The target is glycine cleavage system H protein, the lipoyl carrier of the enzyme system that breaks down glycine. The site considered here combines acidic β-strands with neighbouring loops and a short helical stretch.

Target sequence: MSIPTDRTYSETHEWLKVEGDVLTIGLTSYAVDQLTDVTFAEMQPVGTEIGAGDSIGEVESVKTSSDVYSPVGGEIIEVNDEVESSPEILNSDPFEAGWLVKIKISDQGSLGDAMDAEAYSASIA

The binder is an antibody Fv, starting from: VH: QVQLQESGPGLVKPSQTLSLTCTVSGYSSGEAGRWNWIRQHPGKGLEWIGYIHGSGYTRYNPSLKSRVTISRDTSKNQFSLKLSSVTAADTAVYYCARVKGGKSYWGQGTLVTVSS VL: DVVMTQSPLSLPVTLGQPASISCRSSQSLLLFGGPASLEWFQQRPGQSPRLLIYGVSNRFSGVPDRFSGSGSGTDFTLKISRVEAEDVGVYYCYQKFQYPATFGQGTKLEIK

Predicted structure:
């Protein structure tokens, strides 16, 4: 899969799409490929307050379990229920249908340190 | 507040099946999460046995070589451990536990002795 | 299996002094360089384990701020800035990044 240019990327392989004061977070195809077949995902519920750098949930595959992190602090306002019911969406469509949470930003945290698509592509080459 | 309580026989004969139940209170049945069994051998540390997820998916420690079954009864808000063909090496304090992203609940533990 | 190795295994400390416990994993606990899925548990005498630290450095609810966690990759540390009498017990590091989930051997903290 190509690396989308409409968002930024963390060193922990979350993609980060900002629209106004709302951050959408998901995992990159690189992260998902390293996990292999995802067996389930479990995000913190809507209404959870998180701090910058906090885990927003967990993703588990056949061999591994990994936390998903937010660079920002704020409130989780949406969780993708389709991913919880059909976690294989993370393997097939991590950048679109595989979005995980939306956060209303209250603390910018490390968001400004995120990589653009070119920098991220170079980091995983 | 969430509480977990182990129950079952404290003495099991070699070659029989160890059977324990964890009763969960303060939590609605069917809530997602991983419900674990963990044991602590005398004078040793902790060993993860396996979990059952709220969806019914199970995962087991390979070292127990398919002797383990973890199951749940959602109508009673319980989950259970069966460990077959026990030996003295299975003597331990058995805990049920839930540990998830900043939440942690452990039972008090129950000693199971396998007496030859 | 990922082997978790703690040091020291026995830690006598004078009341009010700092304590430091090391945990080393046999493999990296990072997917790619972020915080690992590493946790620290405390087991007081005669009690069940309780969570102190999750995600390397996040204190669990109700854990005093004298407890802190740090590290990355394969090397992790639990620190207690000022040891109190209620801190006596055994401390375990724990990983669930790669199954089977595994614990360190435990570090027994005692007041000398």
């Amino acid at each position: 899969m190509s690396i989308p240019t409409d968002r930024t990327y963390s060193e922990t392989h979350e993609w980060l799409k900002v629209e106004g004061d709302v951050l959408t977070i998901g995992l990159t195809s690189y992260a998902v490929d390293q996990l292999t077949d995802v067996t389930f995902a479990e995000m913190q519920p809507v209404g959870t307050e998180i701090g910058a750098g906090d885990s927003i949930g967990e993703v588990e595959s056949v061999k591994t379990s990994s936390d998903v992190y937010s660079p920002v602090g704020g409130e989780i306002i949406e969780v993708n229920d389709e991913v919880e019911s059909s976690p294989e969406i993370l393997n097939s469509d991590p950048f679109e249908a595989g979005w995980l949470v939306k956060i209303k930003i209250s603390d910018q945290g490390s968001l400004g340190d995120a990589m653009d698509a070119e920098a991220y592509s170079a980091s995983i080459a | 507040q969430v509480q977990l309580q182990e129950s079952g026989p404290g003495l099991v004969k070699p070659s029989q099946t160890l059977s324990l139940t964890c009763t969960v209170s303060g939590y609605s049945s069917g809530e997602a999460g991983r419900w674990n069994w963990i044991r602590q051998h005398p004078g040793k540390g902790l060993e993860w046995i396996g979990y059952i997820h709220g969806s019914g998916y199970t995962r087991y420690n390979p070292s127990l070589k398919s002797r383990v079954t973890i199951s749940r009864d959602t109508s009673k808000n319980q989950f259970s451990l069966k460990l077959s063909s026990v030996t003295a090496a299975d003597t331990a304090v058995y805990y049920c536990a839930r540990v998830k992203g900043g939440k942690s609940y452990w039972g008090q533990g129950t000693l199971v002795t396998v007496s030859s | 299996d990922v082997v978790m190795t703690q040091s020291p295994l026995s830690l006598p400390v004078t009341l009010g002094q700092p304590a430091s416990i090391s945990c080393r994993s046999s493999q990296s606990l990072l997917l790619f360089g972020g915080p690992a899925s590493l946790e620290w548990f405390q087991q007081r005498p005669g009690q069940s384990p309780r969570l102190l630290i999750y995600g390397v450095s996040n204190r669990f609810s109700g854990v005093p701020d004298r407890f802190s966690g740090s590290g990355s990759g394969t090397d992790f540390t639990l620190k207690i800035s000022r040891v109190e009498a209620e801190d006596v017990g055994v401390y375990y590091c724990y990983q669930k990044f790669q199954y089977p989930a595994t614990f360190g051997q435990g570090t027994k903290l005692e007041i000398k």

Numbering runs sequentially along each chain and follows no antibody scheme. Heavy-chain residues are marked HC, light-chain residues LC, and unmarked residues belong to the target. All structures and effects described here are computed, and none has been checked by experiment. Each variant is built on, and compared with, the best design so far, called the reference. The first reference is the starting Fv, which the prediction cannot place reliably on the target.

LC Phe97→Tyr is predicted to leave binding about the same. The replacement adds a hydroxyl to a CDR-L3 ring, but the Fv still has no dependable binding mode, so there are no contacts to interpret. The starting design remains the reference.

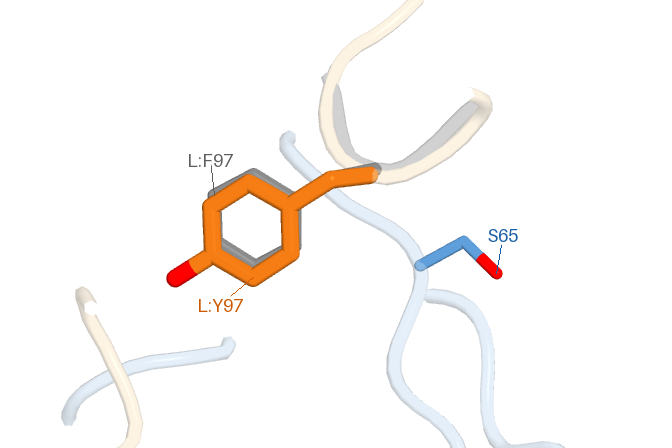
LC Phe97→Tyr is shown near Ser65, with the old side chain gray, the new one orange and target residues blue, as in all the close-ups. In every panel, a dashed line is a polar contact in that particular model; the description keeps to bonds found in a majority of the models.

HC Ala32→Pro / HC His53→Tyr / LC Lys96→Arg / LC Tyr99→Phe is predicted to bind better and becomes the reference. A defined complex now appears. In CDR-H1, HC Pro32 rests against Glu42 and Pro45. In CDR-H2, HC Tyr53 lies on Phe40, Glu42 and Glu60 and hydrogen-bonds to Glu58 and Glu60. In CDR-L3, LC Arg96 forms a salt bridge with Asp67, while LC Phe99 pairs its backbone with that of Lys63. A hydroxyl donor and a positive charge both suit this acidic surface, though no single replacement can be credited.

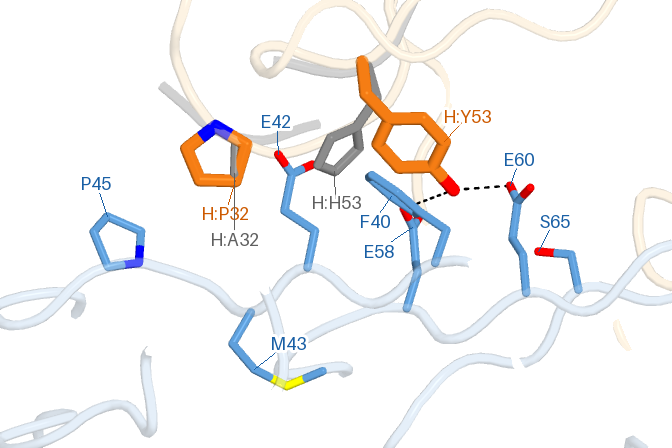
HC His53→Tyr and HC Ala32→Pro are shown with Phe40, Glu42, Pro45, Glu58 and Glu60, the old binder laid onto the new pose.

The variant HC Tyr53→Leu / LC Gly34→Leu / LC Pro35→Glu is predicted to bind far worse, and is dropped. It no longer docks convincingly. Leucine cannot supply the hydrogen bonds that HC Tyr53 makes to the glutamates. In CDR-L1, bulk arrives where LC Gly34 only grazes Thr12, and a negative charge displaces LC Pro35 from its seat on Tyr69. Any of these could be responsible.

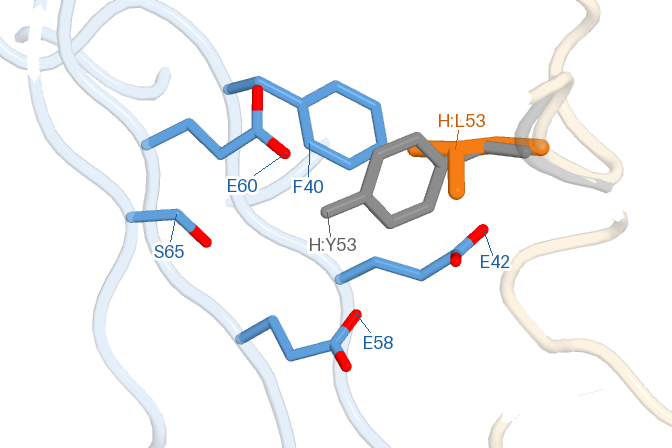
HC Tyr53→Leu is shown with Phe40, Glu42, Glu58 and Glu60, the variant laid onto the earlier design's pose.

On its own, HC Gly33→Leu is predicted to be severely damaging. In the reference, the backbone of this CDR-H1 glycine hydrogen-bonds to Glu42, whereas the variant has no reliable placement. A side chain here probably crowds the close approach or disfavors a loop shape that glycine allows. The glycine stays.

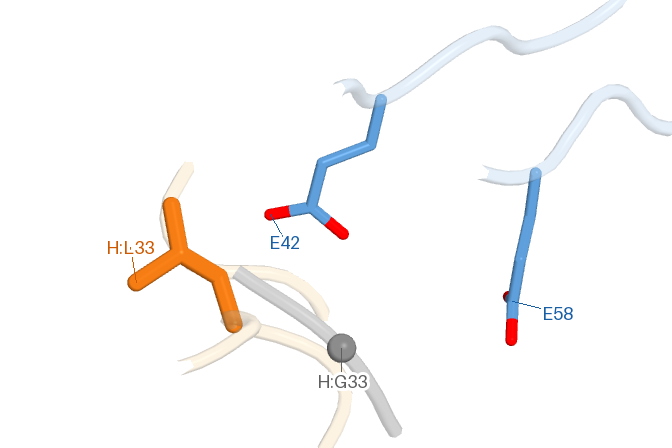
HC Gly33→Leu is shown beside Glu42 and Glu58.

With HC Arg34→Asn / HC Arg59→Glu, the Fv is predicted to bind much worse, so both arginines are retained. HC Arg34 forms salt bridges with Glu58 and Glu60 and a hydrogen bond with Ser65. HC Arg59 also pairs with Glu60 and reaches the backbone of Ser61 and Val62. Once they are replaced, the defined complex disappears. Removing positive charge and adding a carboxylate opposite these glutamates is a likely cause, although the two effects cannot be separated.

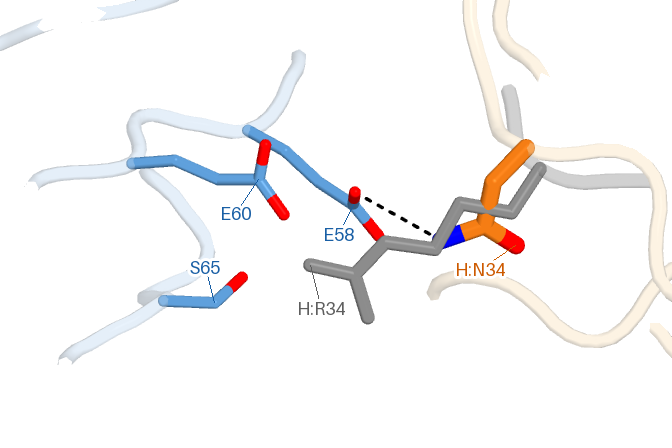
HC Arg34→Asn is shown facing Glu58, Glu60 and Ser65.

HC Lys100→Asn is predicted to be advantageous, and the reference moves to this variant. The CDR-H3 lysine lies against Glu58 without forming a salt bridge, and the shorter asparagine hardly reaches it. HC Tyr53 trades its hydrogen bond to Glu58 for packing, and HC Arg34 loses its salt bridge to the same residue. These contacts do not explain the gain, but they caution against assuming that every positive charge near an acid helps.

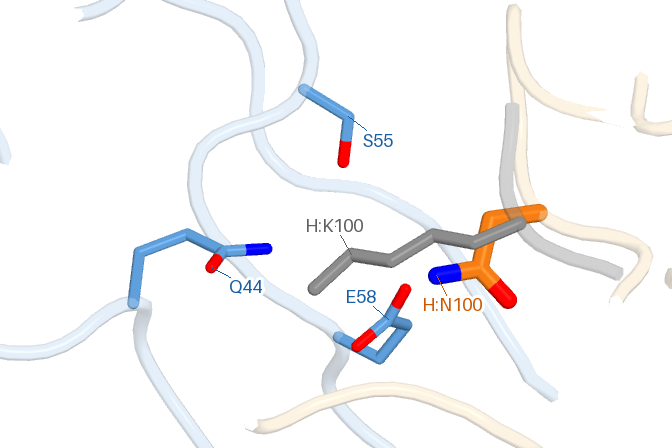
HC Lys100→Asn is shown near Gln44, Ser55 and Glu58.

The replacement HC Tyr57→Ala is predicted to bind far worse and is not kept. This CDR-H2 ring sits on Phe40, and with only a methyl group left, the Fv finds no trustworthy position. Covering the exposed phenylalanine therefore seems to be an important nonpolar contribution within a largely polar site.

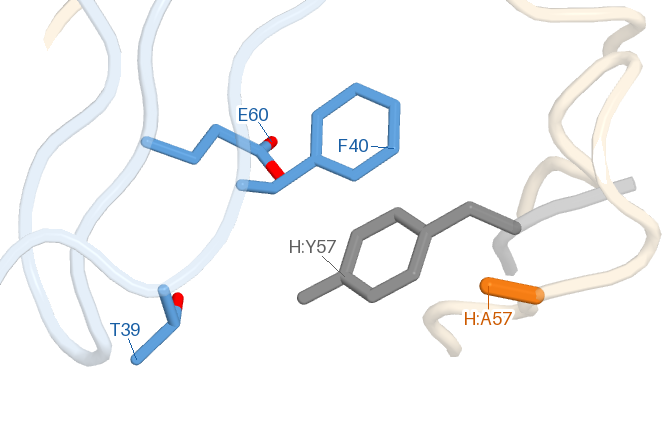
HC Tyr57→Ala is shown with Thr39, Phe40 and Glu60.

For HC Gly101→Leu / LC Phe97→Leu / LC Ala101→Leu, the prediction is better binding, and all three enter the reference. HC Gly101 offered a backbone hydrogen bond to Asp67, whereas the leucine lies across Gln44, Gly57 and Glu58. LC Leu97 gives up the phenylalanine's contact with Thr64 but keeps the backbone pairing with Ser65. LC position 101 has no lasting target contact before or after. Elsewhere, HC Arg34 regains its salt bridge to Glu58, HC Tyr53 returns from packing on that residue to hydrogen-bonding with it, and HC Tyr57 gains a hydrogen bond to Thr39. The added CDR-H3 packing is a plausible contributor, though it is not tested alone.

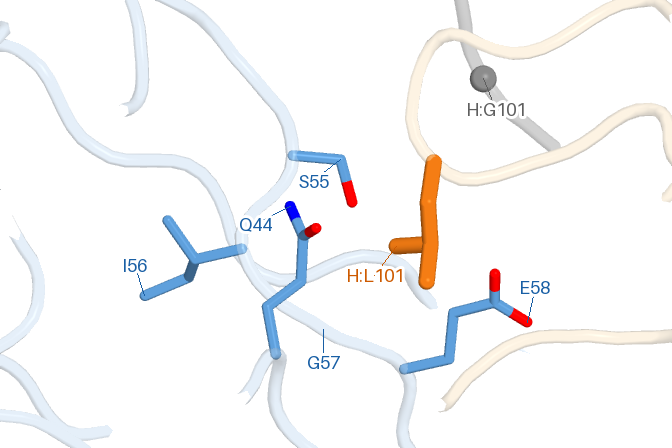
HC Gly101→Leu is shown with Gln44, Ser55, Ile56, Gly57 and Glu58, the old binder laid onto the new pose.

HC Asn100→Gln / LC Phe32→Leu / LC Gln98→Phe is predicted to be tolerated, with no clear gain, so the reference stands. HC Gln100 keeps the hydrogen bond that the asparagine by now makes to Glu58, but not its packing. LC Leu32 still meets Gln34 and Leu35 and adds Ala31, while losing Thr64 and a backbone hydrogen bond to His13. LC Phe98 settles on Thr64, which the glutamine only brushed, and LC Leu31 joins it there. HC Leu101 comes away from Gly57. Gains and losses may simply cancel.

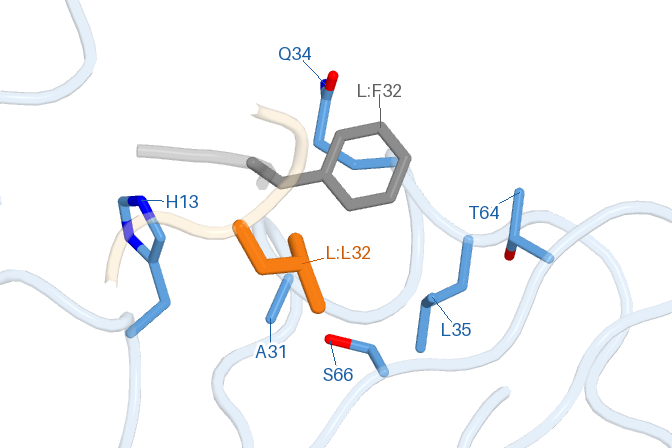
LC Phe32→Leu is shown among His13, Ala31, Gln34, Leu35 and Thr64.

HC Tyr53→Arg leaves predicted binding essentially unchanged and is not carried forward. Arginine still lies on Phe40 and Glu42, and it swaps the tyrosine's hydrogen bonds for salt bridges with Glu42, Glu58 and Glu60. However, HC Arg34 loses its salt bridge to Glu60, and packing shifts around both chains. The arginines may be competing for the same carboxylates, which would explain why extra charge brings no net benefit.

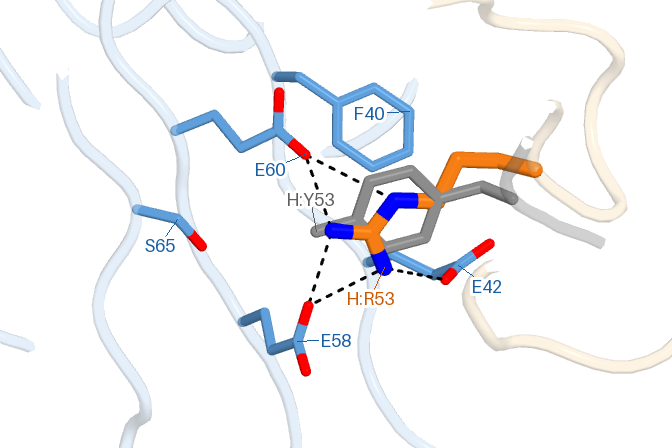
HC Tyr53→Arg is shown with Phe40, Glu42, Glu58 and Glu60.

The pair LC Phe32→Leu / LC Ser37→Tyr is predicted to bind better and is adopted as the reference. LC Leu32 nestles among His13, Ala31, Gln34 and Leu35, again without the phenylalanine's Thr64 contact or backbone hydrogen bond. LC Ser37 has no persistent partner, but the longer tyrosine covers Ser66 and Asp67 and hydrogen-bonds to Ser66 and the Asp67 backbone. HC Asn100 stops packing on Glu58. Since the leucine also appeared in a neutral variant, the tyrosine is the likelier source of the gain, though neither is isolated.

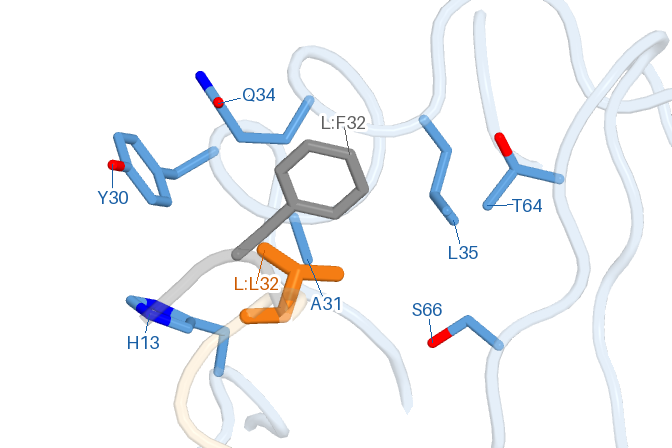
LC Phe32→Leu is shown with His13, Tyr30, Ala31, Gln34 and Leu35.

LC Leu32→Gln / LC Phe99→Gln is predicted to be strongly damaging and is set aside. LC Gln32 only skims Glu11, His13 and Gln34, abandoning Ala31 and Leu35. LC Gln99 retains the backbone pairing and packing with Lys63, but loses the ring's contacts with Glu60, Thr64 and Ser65. A new contact between LC Leu31 and Ser66 does not compensate. The loss of nonpolar packing at one or both positions is the probable reason.

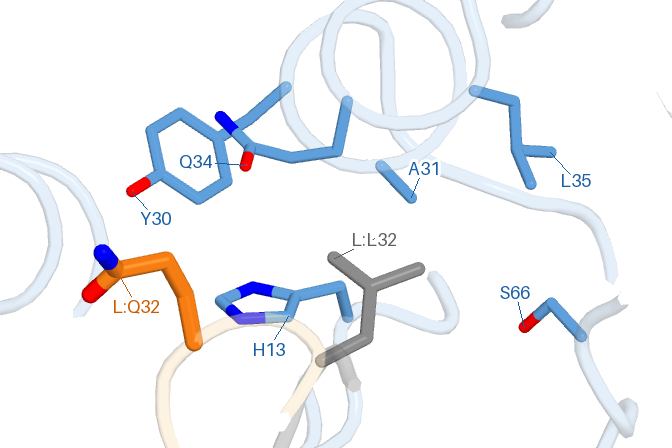
LC Leu32→Gln is shown with His13, Ala31, Gln34 and Leu35.

HC Tyr53→Phe is predicted to bind worse, and the reference keeps tyrosine. The ring still lies on Phe40, Glu42 and Glu60, but the hydrogen bonds to Glu58 and Glu60 vanish with the hydroxyl. Together with the tolerated arginine, this suggests that the position needs a hydrogen-bond donor as well as a broad packing surface.

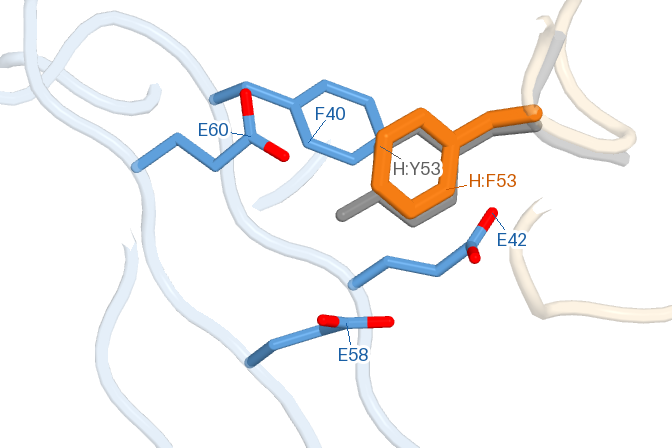
HC Tyr53→Phe is shown with Phe40, Glu42, Glu58 and Glu60.

HC Val99→Glu is predicted to be advantageous and becomes the reference. The valine has no stable target contact, and the glutamate brings a like charge near Glu58, which would ordinarily be unfavorable. Around it, HC Asn100 switches its hydrogen bond from Glu58 to Gln44, HC Leu101 adds Ile56, and HC Tyr53 packs on Glu58 again. The benefit may come indirectly from a repositioned CDR-H3, since the glutamate's own contact does not account for it.

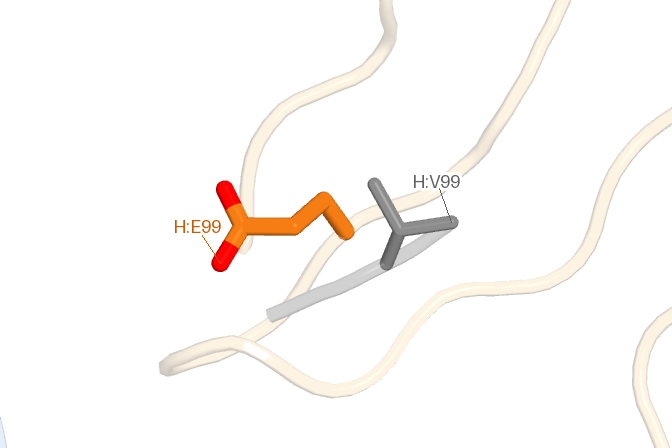
HC Val99→Glu is shown alone, with no target residue close enough to be drawn.

This last reference is the best design overall, with a confidently modelled interface and far better predicted binding than the start: VH: QVQLQESGPGLVKPSQTLSLTCTVSGYSSGEPGRWNWIRQHPGKGLEWIGYIYGSGYTRYNPSLKSRVTISRDTSKNQFSLKLSSVTAADTAVYYCARENLGKSYWGQGTLVTVSS VL: DVVMTQSPLSLPVTLGQPASISCRSSQSLLLLGGPAYLEWFQQRPGQSPRLLIYGVSNRFSGVPDRFSGSGSGTDFTLKISRVEAEDVGVYYCYQRLQFPLTFGQGTKLEIK

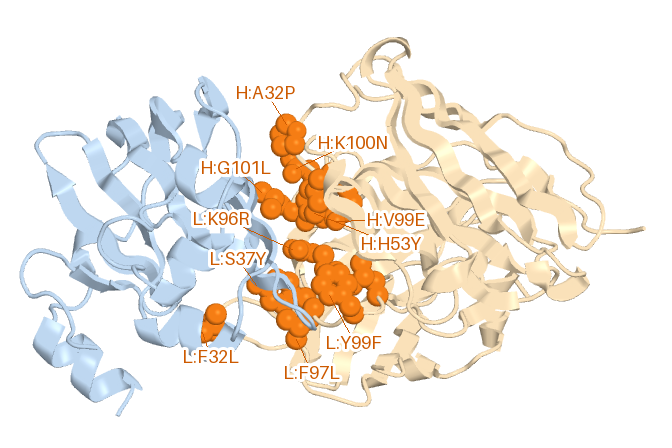
The whole final complex is shown with the target pale blue, the binder pale orange and the side chains that differ from the start as orange spheres.

The predictions favor a binder that meets Glu58 and Glu60 with well-placed donors and positive charges: HC Arg34, HC Arg59 and HC Tyr53, for which arginine is an acceptable substitute. They also favor an aromatic HC Tyr57 over Phe40 and a glycine at HC 33 beside Glu42. The supporting contacts, all introduced in combinations, are HC Pro32 on Pro45, HC Leu101 across Gln44 and Ser55 to Glu58, and LC Arg96 and LC Tyr37 at Asp67. Nonpolar side chains appear preferred at LC 32, against the helix, and at LC 99, against the Lys63 loop, while the CDR-L3 backbone pairs with Lys63 and Ser65.

The predictions disfavor bulk at HC 33, truncation at HC 57, loss of the donor at HC 53, removal of both heavy-chain arginines, and glutamine at LC 32 and LC 99 together. Extra positive charge is not automatically useful on this acidic target: in CDR-H3, the models prefer asparagine to lysine at HC 100 and glutamate to valine at HC 99.